Biochemist: The target is a cupin from Pseudoalteromonas, possibly a single domain, and the binder is a nanobody. Both are numbered sequentially, without antibody numbering.

Target: MGSVQHATFKGLAITPLYKDDFEDVSLLHFKAGANMQISASGGAELLVLEGDVSEQSDVLVKHSWLRLPINSELNITAGKHGAKVWLKLGHLTDVNKQIERVQNA

Starting nanobody: QVQLVESGGGLVQAGGSLRLSCGASGTTISDYSMGWYRQASGKQRELVASIYTFGDTDYADSVKGRFTISRDNAKNTVYLQMNSLKPEDTAVYYCKATVLGNDGIHDYWGQGTQVTVSS

Computed backbone of the complex, before any changes:
């Protein structure tokens, strides 16, 4: 039996876009004030498409980019109007393997 | 623990209708992307319909206009209304839920319900 629960996030919705062995890409819709805290063990890349989110002391507005290295924590809260963001996860988990794949292709 | 249970399958004559239900437990589906897939004997599983949290829906061309996906968040249930059924709709129908958890993106599948359309 796996974990009894993984924390899911109220007011947060996901539209899957793309997934393979190296990365997971999705669109996230945040209701106003919704909070998300995830482990970015394989890195994260986030682009704000609509609205704004706050990350620690920074406010990320439409077209802002956030990139996190492996073993990071991503903790964001949507502003008063919610947010729509593009999220990529896992793409840094095996960067040497991805570099080798490009070089050998 | 998230569980999805499909129901409403059965035997129906061509031209008939069925409504499939996918009840969820262990979570609240309002934040999930939900979909129906089907797998006919000897074939690959294929997407039939999706309903996203934004309210948008998406349908396979083969069912567009005949099938309707909907969601009732109060009942924690997703439906597939299947009208004008054809023998080629015969398959096992599966419910899928996708969510972002604190440890990444998770897919959950139901066990499936058989739909058989006789001519």

How does it sit?

Structural biologist: Nothing here is measured: structures and binding effects are all computed. CDR1 and CDR2 lie along the target's Gly11 to Pro16 stretch, with binder Phe54 reaching target His29. In CDR3, Leu100 rests against target Leu28 and Met36, Asn102 makes backbone hydrogen bonds with target Ala7 and Ser39, and Asp107 forms a salt bridge with target Lys19. Each trial mutates the best nanobody so far, the parent.

Biochemist: Would Thr98→Ile/Asn102→Gln bind less well than the parent?

Structural biologist: Yes, it is predicted to bind less well. In CDR3, Thr98 touches target Pro16 and Asn102 bonds to the target backbone. The variant has no reliable placement, so its contacts cannot tell us which mutation is responsible.

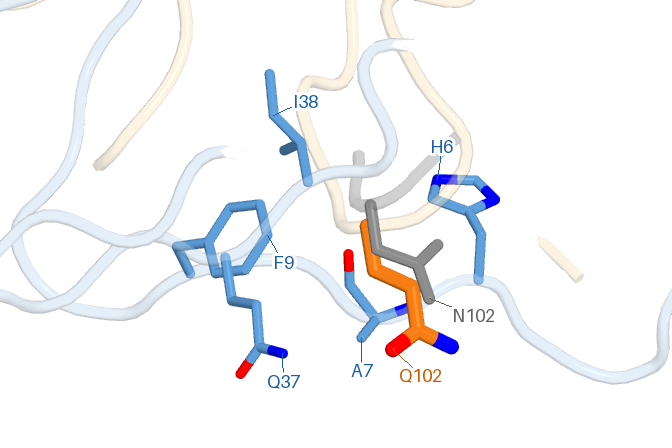
Asn102→Gln overlaid on the parent's pose near target His6, Ala7 and Ile38, with the old side chain gray, the new one orange and target residues blue. Only one of the repeated predictions is pictured each time, with dashes for its possible hydrogen bonds; some don't hold up in repeat predictions, and the text doesn't count them.

Biochemist: Does Ser33→Met/Tyr52→Asp/Gly101→Asp make it stick better?

Structural biologist: Yes, predicted binding improves greatly, and this becomes the parent. Met33 in CDR1 keeps serine's contact with target Pro16 and adds Ile14, a suitable partner for a greasy side chain. Position 52 in CDR2 trades target Thr15 for Ala13, while Asp101, like the glycine, only grazes the target. Binder Asp31 gains a hydrogen bond to target Thr8 and a salt bridge with Lys10, and binder Thr53 swaps packing on target Ala13 for a bond to the Leu12 backbone. The interface seems to resettle, and no single mutation can take the credit.

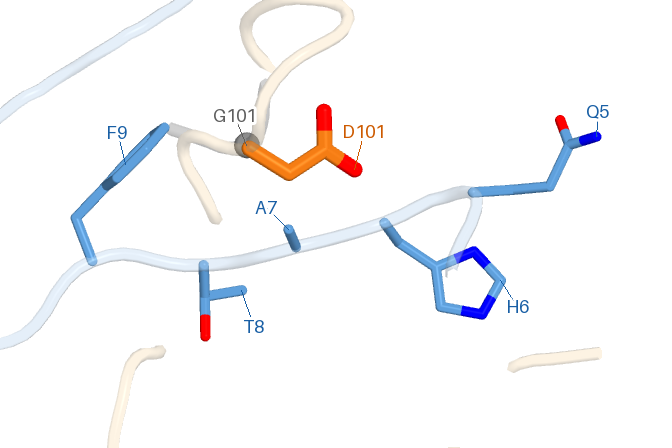
Gly101→Asp beside target His6, Ala7, Thr8 and Phe9.

Biochemist: Does Ser30→Thr/Asp31→Tyr/Asp101→Ile leave binding intact?

Structural biologist: No, predicted binding is severely impaired, with no dependable pose. Ser30 and Asp101 make only glancing contact, but Asp31 pairs with target Lys10. Tyrosine cannot supply that charge, which may be the main cost.

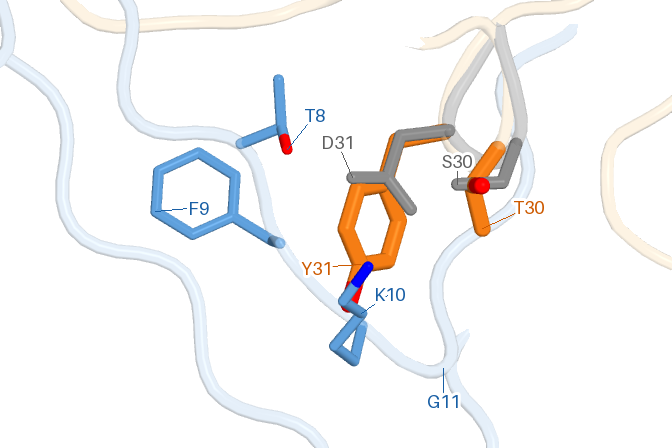
Asp31→Tyr and Ser30→Thr overlaid on the parent's pose near target Thr8 and Lys10.

Biochemist: Does Asp52→Leu/Phe54→Tyr outperform the parent?

Structural biologist: No, it is predicted to underperform badly, and its placement is uncertain. Asp52 sits against target Ala13, and Phe54 lies among target Gly11, Leu12, Ala13, His29 and Lys31. An added hydroxyl might not fit there, or leucine might unsettle CDR2.

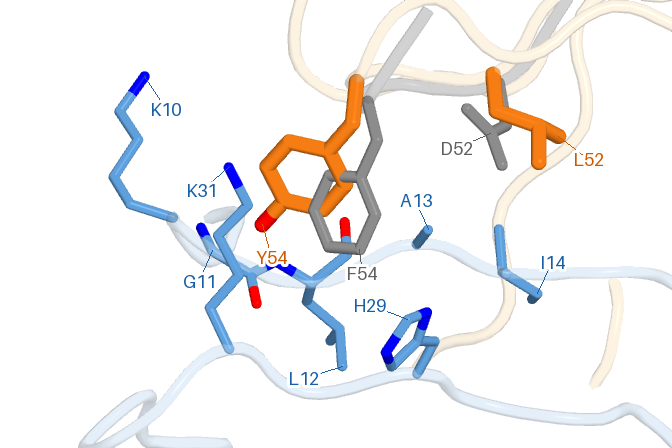
Phe54→Tyr and Asp52→Leu overlaid on the parent's pose near target Ala13, His29 and Lys31.

Biochemist: Would Asn102→Gly/Gly104→Ser weaken binding?

Structural biologist: Yes, greatly, by prediction, and no trustworthy pose emerges. Glycine could still make Asn102's backbone bonds to target Ala7 and Ser39, but may loosen the loop. Gly104 just brushes target Leu89, and serine may restrict a turn that CDR3 needs.

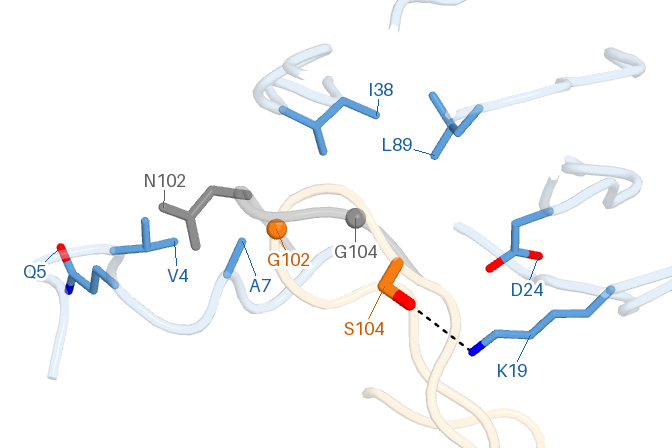
Asn102→Gly and Gly104→Ser near target Ala7, Ile38 and Leu89.

Biochemist: Is Ser30→Ile/Phe54→Thr/Asn102→Trp any stickier?

Structural biologist: No, predicted binding is much worse, without a credible pose. Ser30 hardly meets target Lys10, so the other mutations are likelier causes. Threonine cannot cover Phe54's patch, and tryptophan may crowd the backbone pairing with target Ser39.

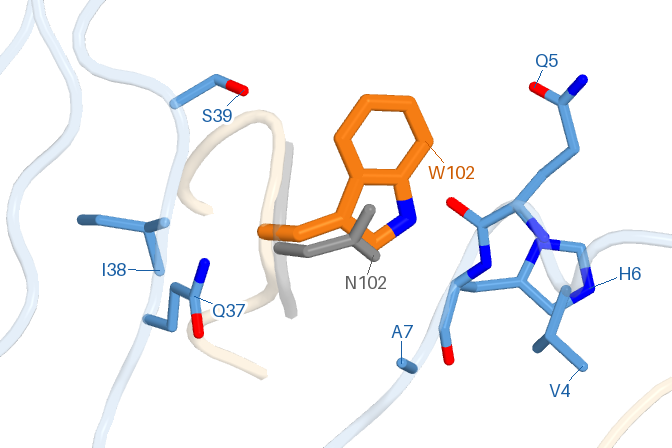
Asn102→Trp overlaid on the parent's pose near target Ala7, Ile38 and Ser39.

Biochemist: Does binding survive Phe54→Asp/Gly104→Ala?

Structural biologist: No, it is predicted to suffer heavily, and the placement is unresolved. Aspartate puts a small charged group where a ring covers target Leu12 and Ala13, probably a poor exchange despite target Lys31 nearby. Losing the flexible Gly104 may also matter.

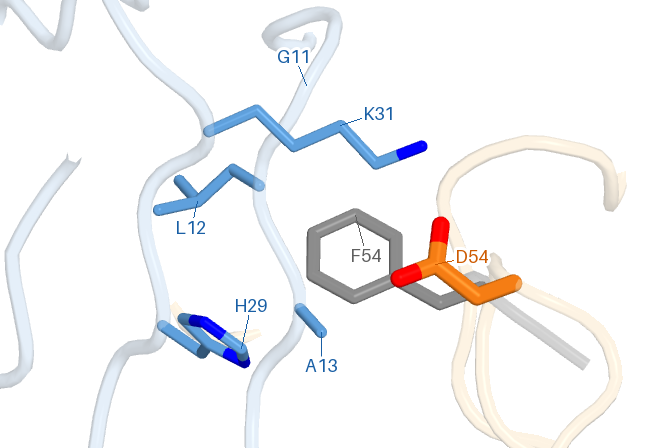
Phe54→Asp overlaid on the parent's pose near target Leu12, Ala13, His29 and Lys31.

Biochemist: Does Leu100→Tyr/Asn102→Arg beat the parent?

Structural biologist: No, it falls far behind in the prediction, with no convincing pose. Leu100 occupies a hydrophobic pocket of target Phe9, Leu28, Met36 and Ile38, where burying a hydroxyl could be costly. Arginine could also disturb the backbone bonds at 102.

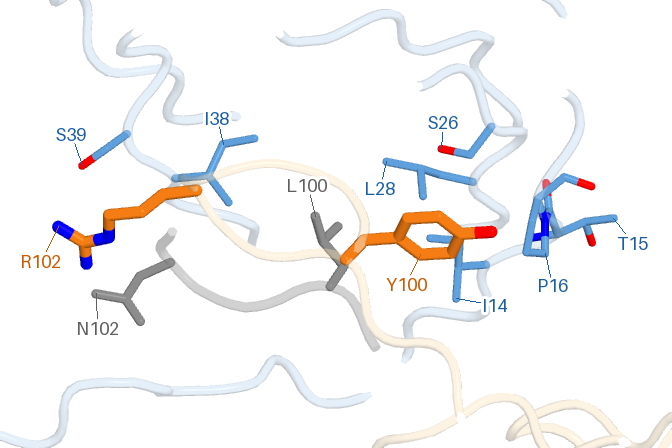
Leu100→Tyr and Asn102→Arg overlaid on the parent's pose near target Ile14, Leu28 and Ile38.

Biochemist: Would Thr98→Ala/Asp101→Ser/Ile105→Val bind less well?

Structural biologist: Yes, far less well in the model, which cannot place it reliably. Thr98 touches target Ile14 and Pro16, Ile105 touches target Ile14, Asp24 and Leu89, and Asp101 is peripheral. Shrinking all three may leave CDR3 poorly supported.

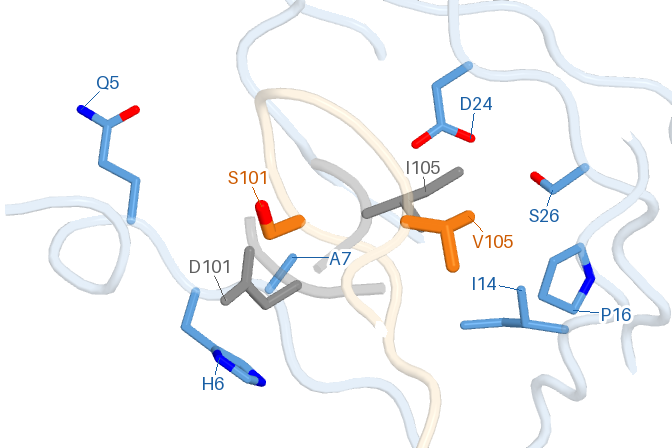
Ile105→Val and Asp101→Ser near target His6, Ile14 and Asp24.

Biochemist: Does Asp31→Asn/Phe54→Ala improve binding?

Structural biologist: No, predicted binding is much poorer, and the pose is in doubt. Asparagine keeps aspartate's shape but lacks the charge that pairs with target Lys10, while alanine removes the ring beside target His29. Either loss could be enough.

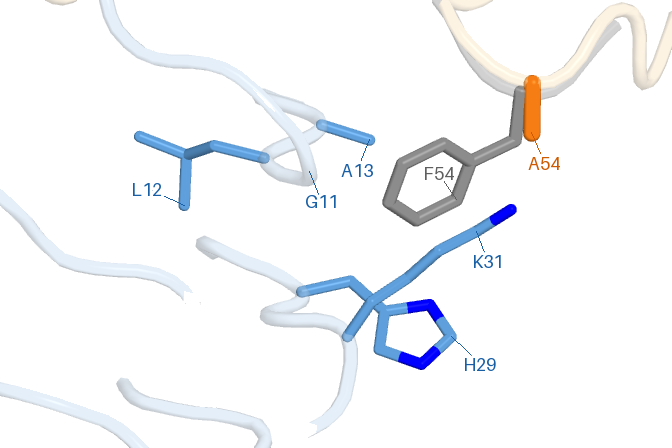
Phe54→Ala overlaid on the parent's pose near target Leu12, His29 and Lys31.

Biochemist: Does Leu100→Phe/Ile105→Lys leave binding intact?

Structural biologist: Yes, and predicted binding improves, making this the parent. Phe100 keeps leucine's partners and also reaches target Leu12, Ile14, Leu87 and Leu89, apparently filling the pocket more fully. Lys105 gives up isoleucine's hydrophobic contacts for a salt bridge with target Asp24 and a hydrogen bond to Ser26. Binder Thr98 slips off target Pro16. Both mutations suit their surroundings, though their shares are unknown.

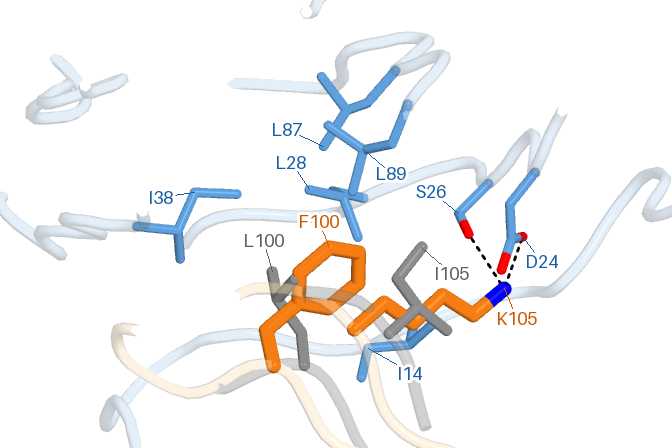
Leu100→Phe and Ile105→Lys among target Ile14, Asp24, Ser26, Leu28 and Leu87.

Biochemist: Does Asp31→Glu/Phe54→Asn/Lys105→Arg outperform the parent?

Structural biologist: No, it is expected to do far worse, and has no reliable pose. Glu31 and Arg105 keep their charges, though their altered reach may not suit target Lys10 and Asp24. Asn54 sacrifices the ring, the most drastic chemical change here.

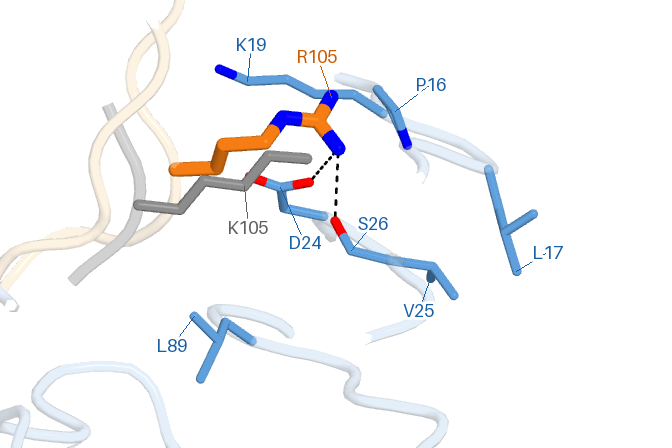
Lys105→Arg near target Lys19, Asp24 and Ser26.

Biochemist: Would Tyr32→Met/Asn102→Phe lose ground against the parent?

Structural biologist: Yes, the predicted loss is large, with no settled placement. Tyr32 only skims target Thr8 but may support CDR1. As with tryptophan, a ring at 102 might obstruct backbone pairing with target Ser39.

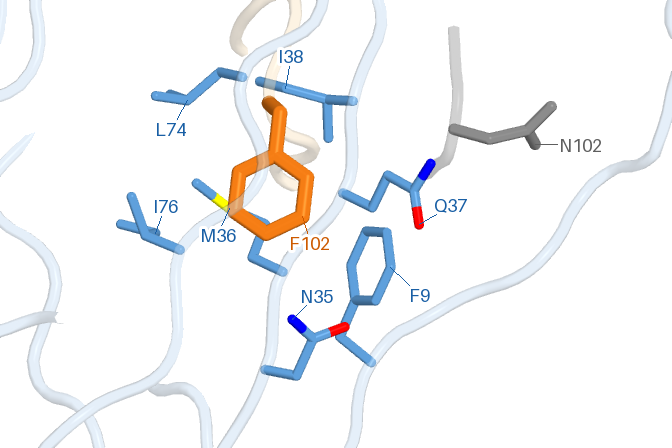
Asn102→Phe overlaid on the parent's pose near target Phe9, Gln37 and Ile38.

Biochemist: Does Asp31→Tyr/Phe100→Leu help it stick?

Structural biologist: No, modelled binding drops sharply, and the pose is unreliable. Leucine fills less of the pocket, yet earlier parents dock with it. That casts suspicion on Tyr31, which again removes the charge facing target Lys10.

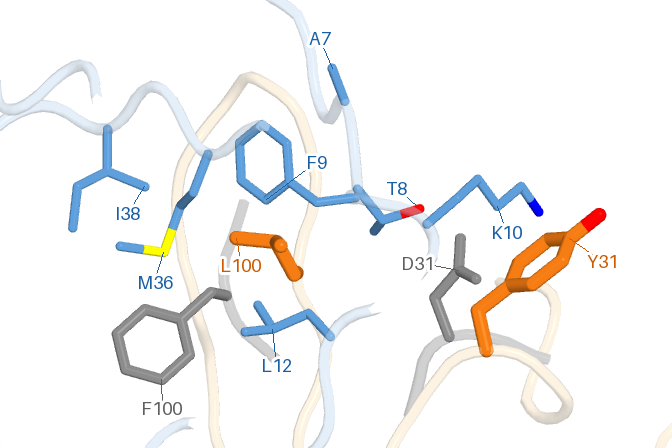
Phe100→Leu and Asp31→Tyr overlaid on the parent's pose near target Phe9, Lys10 and Met36.

Biochemist: Is binding preserved with Thr53→Ser/Asn102→Gln?

Structural biologist: Yes, it is predicted to improve, and this becomes the parent. Ser53 keeps threonine's hydrogen bond to the target Leu12 backbone. Gln102 loses the backbone bond with target Ala7, keeps its bonding to Ser39 and rests against His6, which also gains a hydrogen bond from binder Asp103. Binder Thr98 eases off target Ile14, and Phe100 off Leu12. The His6 contacts may explain the gain. Gln102 is evidently tolerated here, so the first trial's loss may reflect Ile98 or the different parent.

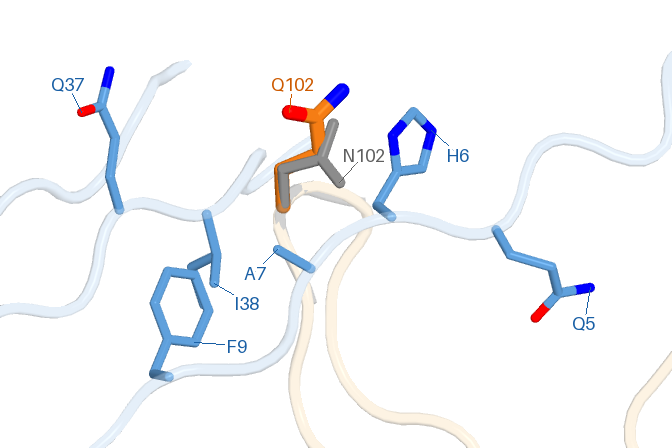
Asn102→Gln near target His6, Ala7 and Ile38.

Biochemist: Does Tyr32→Pro/Met33→Phe/Thr98→Arg do better than the parent?

Structural biologist: No, the prediction is far worse, with no believable pose. Proline may distort CDR1, phenylalanine is stiffer than the methionine lying on target Ile14 and Pro16, and arginine brings bulk and charge beside that same nonpolar patch.

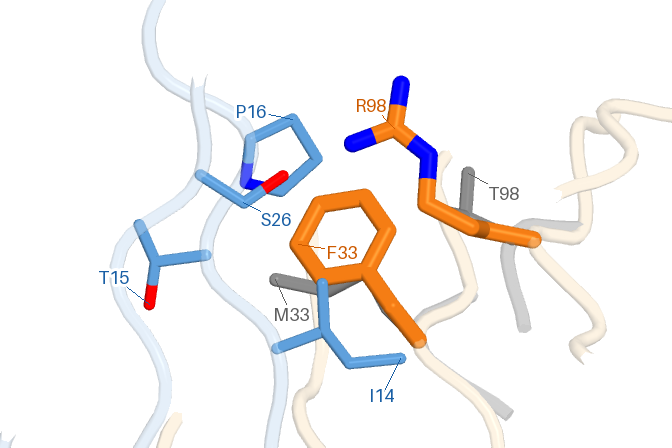
Met33→Phe and Thr98→Arg overlaid on the parent's pose near target Ile14 and Pro16.

Biochemist: Would Gly26→Lys/Asp101→Ser/Gln102→Lys bind less well?

Structural biologist: Yes, predicted binding is weaker. Position 26 still just grazes target Gln5, and Ser101 still touches target His6. Lys102 keeps the bonds to target Ser39 but leaves His6, which also loses its bond from binder Asp103. Binder Met33 loses target Ile14. These losses seem to outweigh relief of a like-charge approach between binder Asp107 and target Asp24.

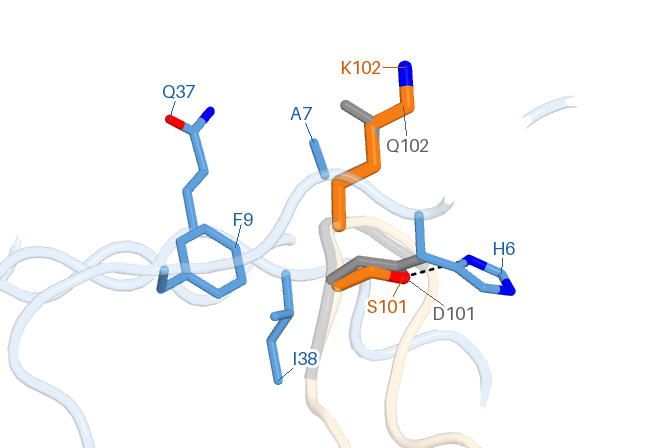
Gln102→Lys and Asp101→Ser near target His6, Ala7 and Ile38.

Biochemist: Does Gly26→Ala/Ser53→Arg/Asp101→Glu strengthen binding?

Structural biologist: No, it is predicted to weaken it greatly. Ala26 makes no lasting contact, and Glu101 only brushes target His6, where aspartate sits snugly. Arg53 bonds to the backbone of target Phe9 instead of Leu12. Binder Phe54 loses target Leu12 and His29, and Asp31 packs less on target Lys10, suggesting that the long arginine displaces its neighbours.

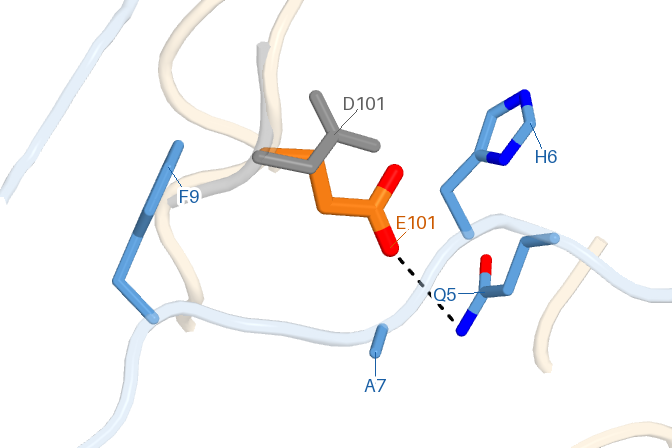
Asp101→Glu near target His6, Ala7 and Phe9.

Biochemist: Does Asp52→Leu/Asp103→Arg leave binding intact?

Structural biologist: No, predicted binding is badly impaired, and the placement is uncertain. Arginine reverses the charge of the residue bonding to target His6. Leu52, replacing the aspartate against target Ala13, again accompanies a large loss, but never appears alone.

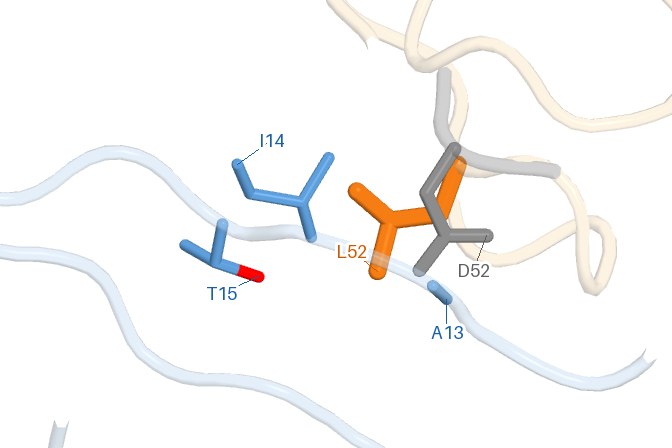
Asp52→Leu near target Ala13, Ile14 and Thr15.

Biochemist: Which design comes out best overall?

Structural biologist: The one carrying Ser33→Met/Tyr52→Asp/Thr53→Ser/Leu100→Phe/Gly101→Asp/Asn102→Gln/Ile105→Lys. It is predicted to bind far better than the start, with a confidently modelled interface.

Final nanobody: QVQLVESGGGLVQAGGSLRLSCGASGTTISDYMMGWYRQASGKQRELVASIDSFGDTDYADSVKGRFTISRDNAKNTVYLQMNSLKPEDTAVYYCKATVFDQDGKHDYWGQGTQVTVSS

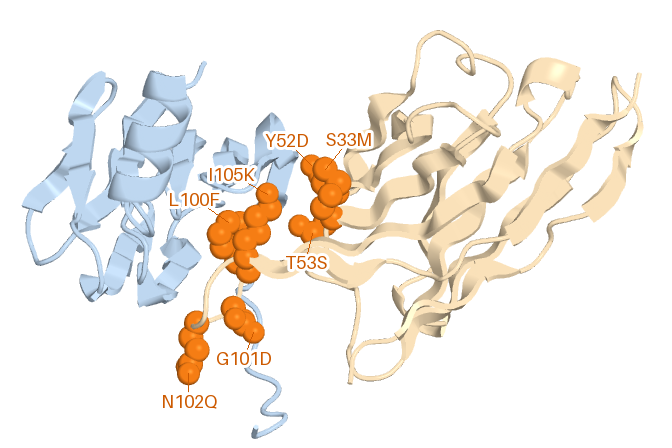
The whole final complex, with the target pale blue, the binder pale orange and side chains that differ from the start as orange spheres.

Biochemist: What does this target want from a binder?

Structural biologist: The predictions favor hydrophobic anchors surrounded by matched polar groups. The anchors are Phe100 in the target pocket around Phe9, Leu28, Met36 and Ile38, Phe54 between target Leu12 and His29, and Met33 on target Ile14 and Pro16. Around them, Asp31 pairs with target Lys10, Lys105 with target Asp24, and Asp107 with target Lys19. A small hydroxyl residue at 53 suits the bond to the target Leu12 backbone. Gln102 holds the target Ser39 backbone and joins Asp101 and Asp103 around target His6.

The predictions disfavor replacing Phe54, Asp31 or Gly104, and putting leucine at 52, rings at 102 or arginine at 53, 98 or 103. Every trial combines mutations, so each preference for an individual residue remains an inference.